Biochemist: The target is a dodecin family protein from Lutibacter sp.: MAVMKVIEVMASSTKNWEEATKNAVAHASKSVKHIKSAFVQSQSVVINNNSVEEFRVNVKITFEVK

The starting design is an 87-residue minibinder: SSRRRRRRRRRRRRARRNNRFTITFPPGGQITPEQIQQIRQLSREVLRTIFTALIQALQSDDPRNQSQRRTARQIIALLLAVIRLRS

Predicted complex (target, then binder):
Amino acid sequence: MAVMKVIEVMASSTKNWEEATKNAVAHASKSVKHIKSAFVQSQSVVINNNSVEEFRVNVKITFEVK
Amino acid sequence: SSRRRRRRRRRRRRARRNNRFTITFPPGGQITPEQIQQIRQLSREVLRTIFTALIQALQSDDPRNQSQRRTARQIIALLLAVIRLRS
């Protein structure tokens, strides 16, 4: 019987939201196994001194618990 | 005393630094009037950077990125709508 658990991770990138999402999944994979999906809940941009400082994502990562 | 009140007010005011802020784009959600105003104040250079990131998402052929492509289209439409209202 498979049990699924969801964690919420925030990650960022100076390049774009796709890289930020990859960073979130890569970081989560260090702590959890059997990641089944990643859902980008929101995308943010941080502006500082009239320039883009970073792109942020809030990602819900679903994984199977054994 | 008024001196201590001015120091407390100044410390509170540093949280109102106009040079740093965050715009959040929830999926399918409404943005606030404050966020609309923040978007209207963005320079052309910042807008170019944001649009470049959104266009890169649209150019991805990876099927795993379908949700991000849909979200990128939604954010582009929102930004264009807000920018068209600038005078």

How does it sit?

Structural biologist: The binder's strand pairs backbone to backbone with the target strand running from Gln43 to Ile47, while its helices lie against the target's Trp17, Val40 and Phe55. Every structure and outcome here is computed, not measured.

Biochemist: What does N19K+F25W do to the binder?

Structural biologist: Predicted binding is reduced. Loop residue 19 keeps its backbone hydrogen bond to target Asn49, and strand residue 25 still meets target Trp17, adding Val45. These contacts don't explain the decline.

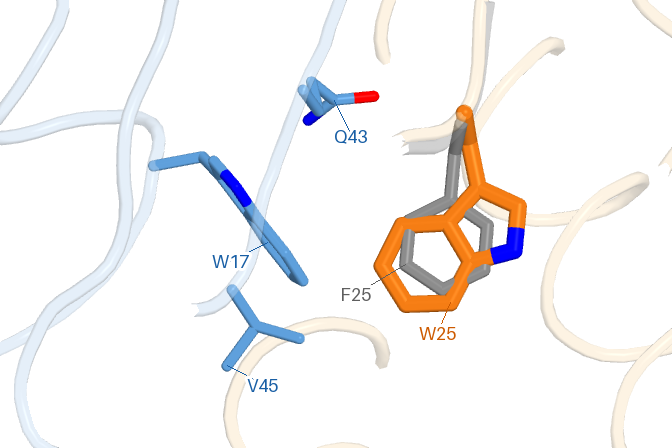
F25W beside target Trp17, Gln43 and Val45, with old side chains gray, new ones orange and target residues blue. Only one of the repeated predictions is pictured each time, with dashes for its possible hydrogen bonds; a bond that most other predictions lack is treated as absent in the text.

Biochemist: And F25Y+A57N?

Structural biologist: The modelled interaction gets much weaker. Tyr25 loses phenylalanine's packing against target Trp17, perhaps because its hydroxyl suits that greasy spot poorly. Helical Asn57 only grazes the target.

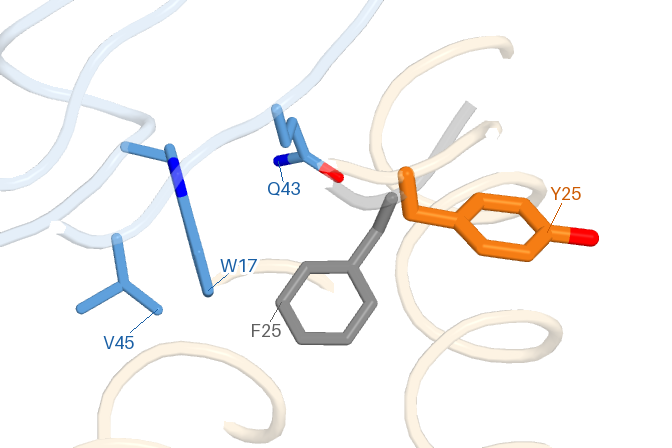
F25Y with target Trp17, Gln43 and Val45.

Biochemist: What about I23A+G28D+L85R?

Structural biologist: That mutant underperforms in silico. Ala23 still pairs with target Val45, and positions 28 and 85 stay off the interface. Binder Thr24 loses its hydrogen bond to target Ser44, possibly through a shift in the strand.

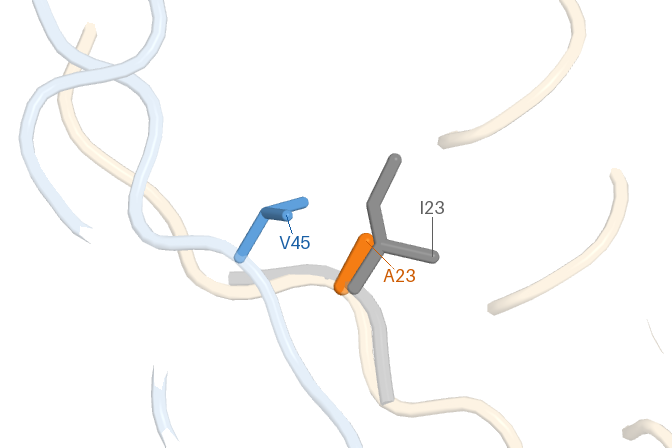
I23A with target Val45.

Biochemist: R12L+T22I+A72L?

Structural biologist: It is expected to be a weaker binder. Strand residue Ile22 gains packing on target Val46, while Leu12 and Leu72 contribute little contact. Hydrogen bonds to target Asn16 and Thr21 disappear elsewhere, which may outweigh that gain.

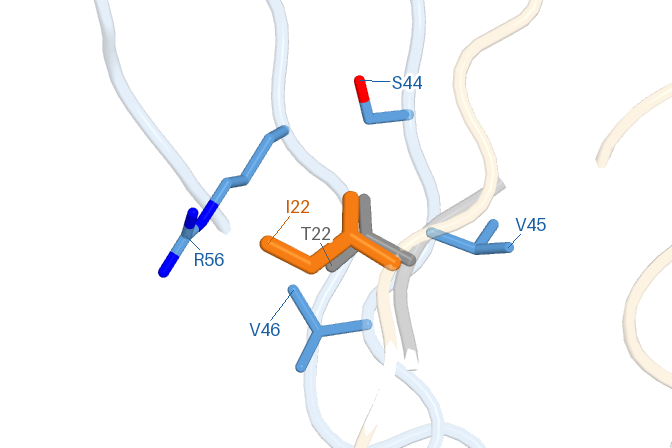
T22I with target Ser44, Val45, Val46 and Arg56.

Biochemist: How does T49D+A53R fare, on the third helix?

Structural biologist: Predicted binding is sharply reduced. Asp49 keeps target Val52 but loses Phe55; Arg53 keeps Phe55 and trades Asn16 for Lys15. Charges probably sit badly against this hydrophobic patch.

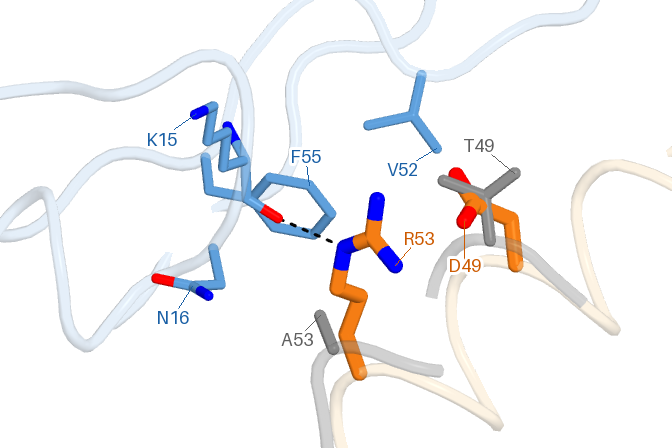
T49D+A53R with target Lys15, Asn16, Val52 and Phe55.

Biochemist: And R20E+S43Y?

Structural biologist: It underperforms badly in silico, with no reliable placement on the target. Binder Arg20, on the strand, forms a salt bridge with target Glu53, which glutamate would likely repel. Loop residue Ser43 only brushes target Asn50 in the current lead.

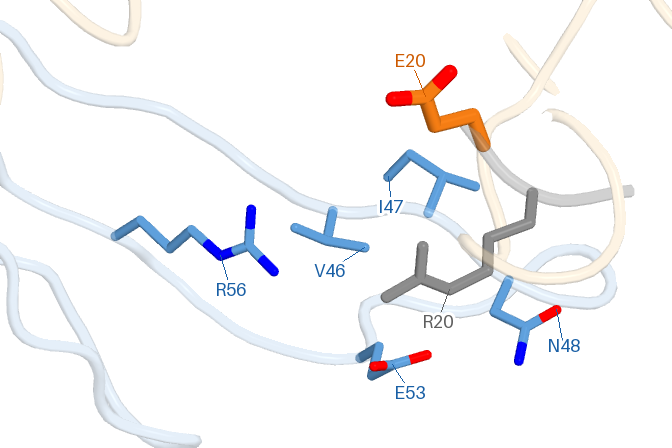
R20E, overlaid on the earlier design's pose, with target Val46, Ile47, Asn48, Glu53 and Arg56.

Biochemist: F25W+L42Y?

Structural biologist: The modelled interaction gets far weaker, and the pose is again uncertain. Tryptophan at 25 allowed docking before, so I suspect that tyrosine fits poorly where the binder's loop residue Leu42 rests on target Ile47.

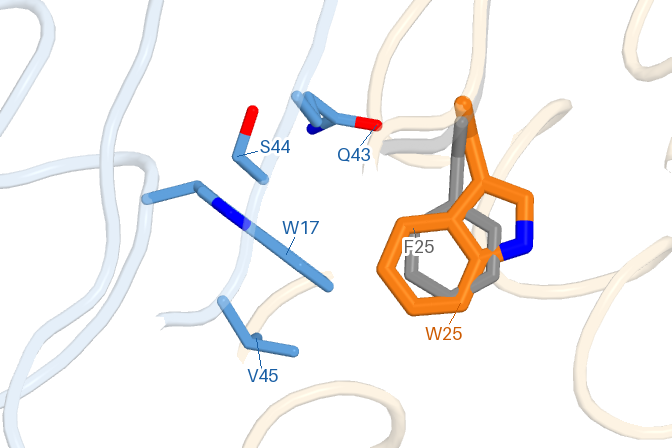
F25W with target Trp17, Gln43, Ser44 and Val45.

Biochemist: What happens with F25I+T49N?

Structural biologist: Predicted binding is greatly reduced. Ile25 no longer reaches target Trp17, and Asn49 gives up Val52 and Phe55. Threonine's methyl group may suit that patch better than an amide.

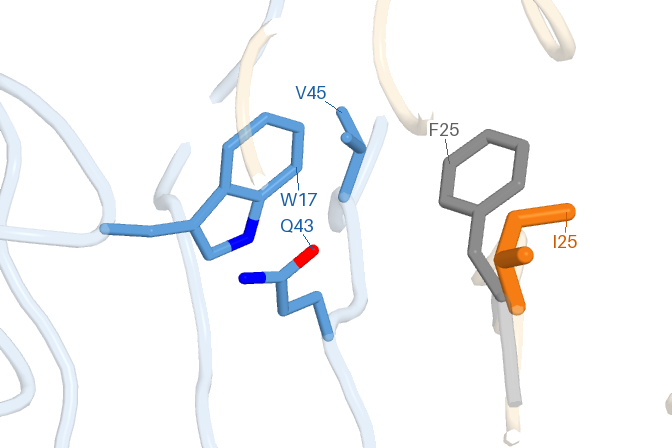
F25I with target Trp17, Gln43 and Val45.

Biochemist: And L54N+I75K, in the helices?

Structural biologist: This should be a much weaker binder, by prediction. Asn54 loses most of leucine's contact with target Trp17. Lys75 reaches that ring and hydrogen-bonds to target Gln43, but likely cannot replace hydrophobic cover.

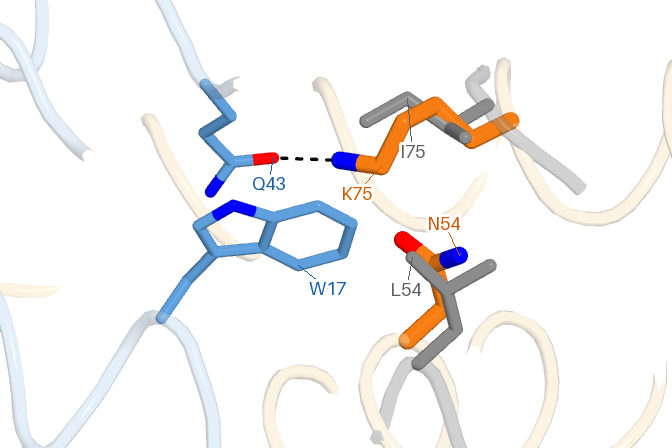
L54N+I75K with target Trp17 and Gln43.

Biochemist: S43Y+Q68Y?

Structural biologist: The mutant underperforms in silico. Tyr43 settles on target Asn50. On the fourth helix, Tyr68 keeps target Val40 and adds Glu18 but loses glutamine's hydrogen bond to Thr21. Either edit could be responsible.

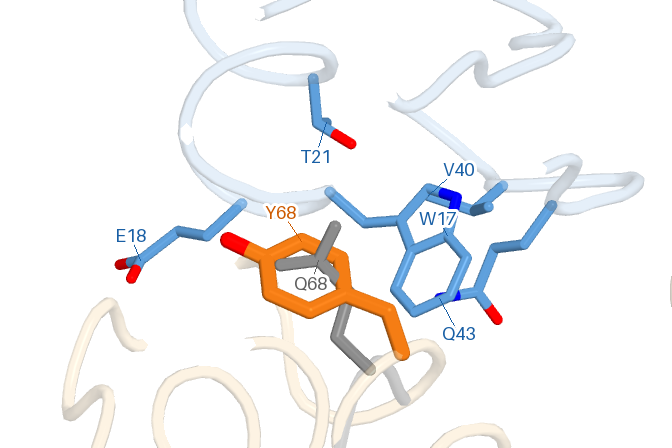
Q68Y with target Trp17, Glu18, Thr21, Val40 and Gln43.

Biochemist: What about L54M+Q56R+A57T?

Structural biologist: Predicted binding is improved, making this the current lead. On the third helix, Met54 keeps target Trp17 covered, Arg56 exchanges a hydrogen bond to Asn16 for a salt bridge with Glu18, and Thr57 hydrogen-bonds to Gln43. Binder Arg64 also gains a backbone bond to target Val40. The new polar pairings plausibly help, though no edit is isolated.

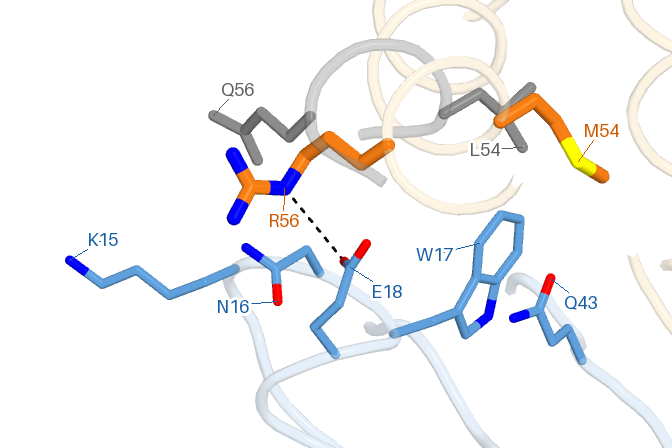
L54M+Q56R with target Lys15, Asn16, Trp17, Glu18 and Gln43.

Biochemist: And P27L+Q68Y on top of that?

Structural biologist: The modelled interaction gets stronger, so these edits join the current lead. Leu27, just past the binder's strand, adds packing on target Phe39 and a backbone hydrogen bond to Gln41; unlike proline, it has an NH to offer. Tyr68 lies across target Val40, Ser42 and Gln43, although binder Phe25 leaves target Trp17. Q68Y also featured in a losing mutant, so its value may depend on context.

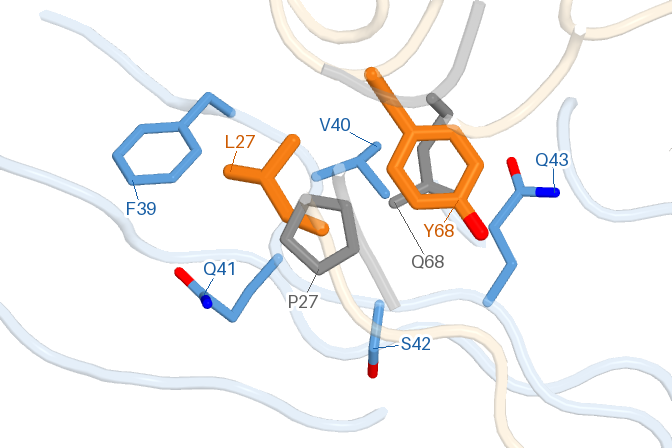
P27L+Q68Y with target Phe39, Val40, Gln41, Ser42 and Gln43.

Biochemist: I23A+S43P+I50L?

Structural biologist: It underperforms the current lead heavily in silico. Ala23 keeps its backbone pairing, Pro43 meets target Asn50, and Leu50 adds Trp17 to Val45. However, binder Leu42 leaves target Ile47 and Leu27 leaves Phe39, perhaps because proline reshapes the loop or alanine leaves a cavity.

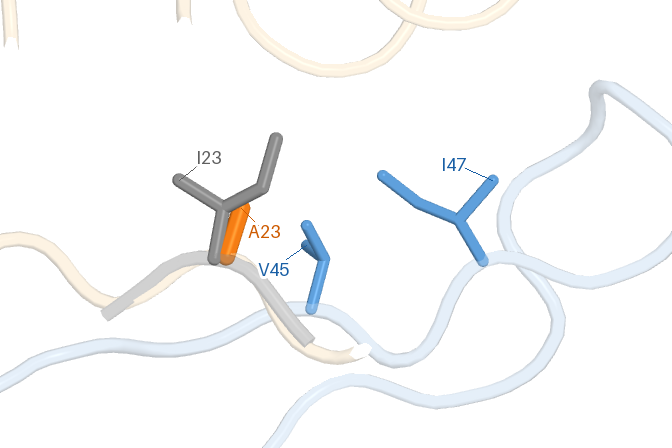
I23A with target Val45 and Ile47.

Biochemist: How about L42A+A53G+R64M?

Structural biologist: Predicted binding falls steeply. Ala42 cannot reach target Ile47, Gly53 loses Phe55 and most of Trp17, and Met64 gives up Val25, Ala38 and the backbone bond to Val40. Losing so much packing is the likely cause.

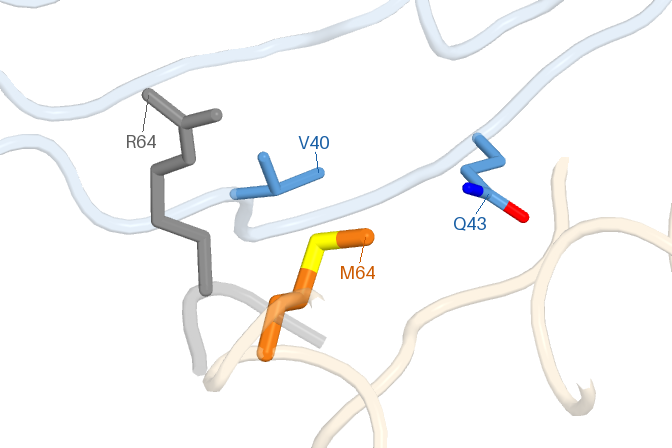
R64M with target Val40 and Gln43, the old binder overlaid on the new pose.

Biochemist: F21Y+R56Y+Y68M?

Structural biologist: We expect a far weaker binder. Tyr21 preserves the strand's contacts with target Ile47, and Met68 trades Ser42 for Trp17. Neutral Tyr56 touches target Glu18 but cannot form the salt bridge, a plausible cost.

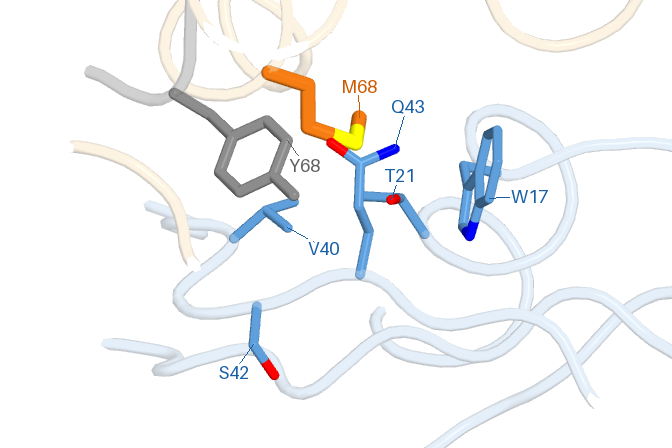
Y68M with target Trp17, Thr21, Val40, Ser42 and Gln43.

Biochemist: And R20Y+T57F?

Structural biologist: The modelled interaction weakens greatly. Tyr20 still rests on target Val46 and Asn48 but loses the Glu53 salt bridge, while Phe57 touches Gln43 without threonine's hydrogen bond. Packing alone seems a poor substitute.

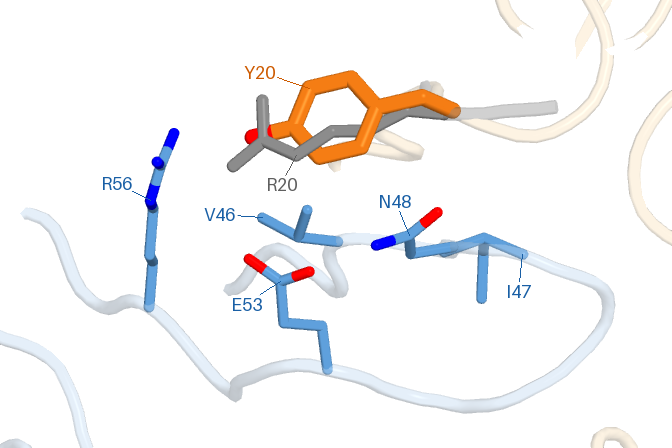
R20Y with target Val46, Ile47, Asn48, Glu53 and Arg56.

Biochemist: Which design comes out best?

Structural biologist: The one carrying P27L+L54M+Q56R+A57T+Q68Y, with a confidently modelled interface and predicted binding far above the start: SSRRRRRRRRRRRRARRNNRFTITFPLGGQITPEQIQQIRQLSREVLRTIFTAMIRTLQSDDPRNQSYRRTARQIIALLLAVIRLRS

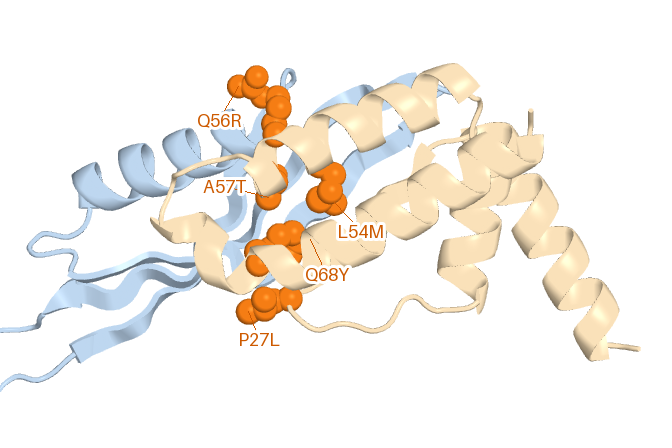
The final complex, with the target pale blue, the binder pale orange and changed side chains as orange spheres.

Biochemist: So what does this target want?

Structural biologist: The predictions favor a binder strand paired along the target's, with Leu27 extending the pairing to target Gln41. They favor hydrophobic side chains at binder positions 21 and 42 against target Ile47, at 50 against Val45, and at 54 against Trp17, with small, uncharged Thr49 and Ala53 by target Val52 and Phe55.

On the polar side, they favor binder Arg20 and Arg56 opposite target Glu53 and Glu18, and Thr57 bonding to target Gln43. Binder Arg64 and Tyr68 flank target Val40.

They disfavor losing either salt bridge, putting charges against target Phe55, shrinking the hydrophobic contacts, or replacing binder Phe25. Since the edits always come in groups, each single-position preference remains an inference.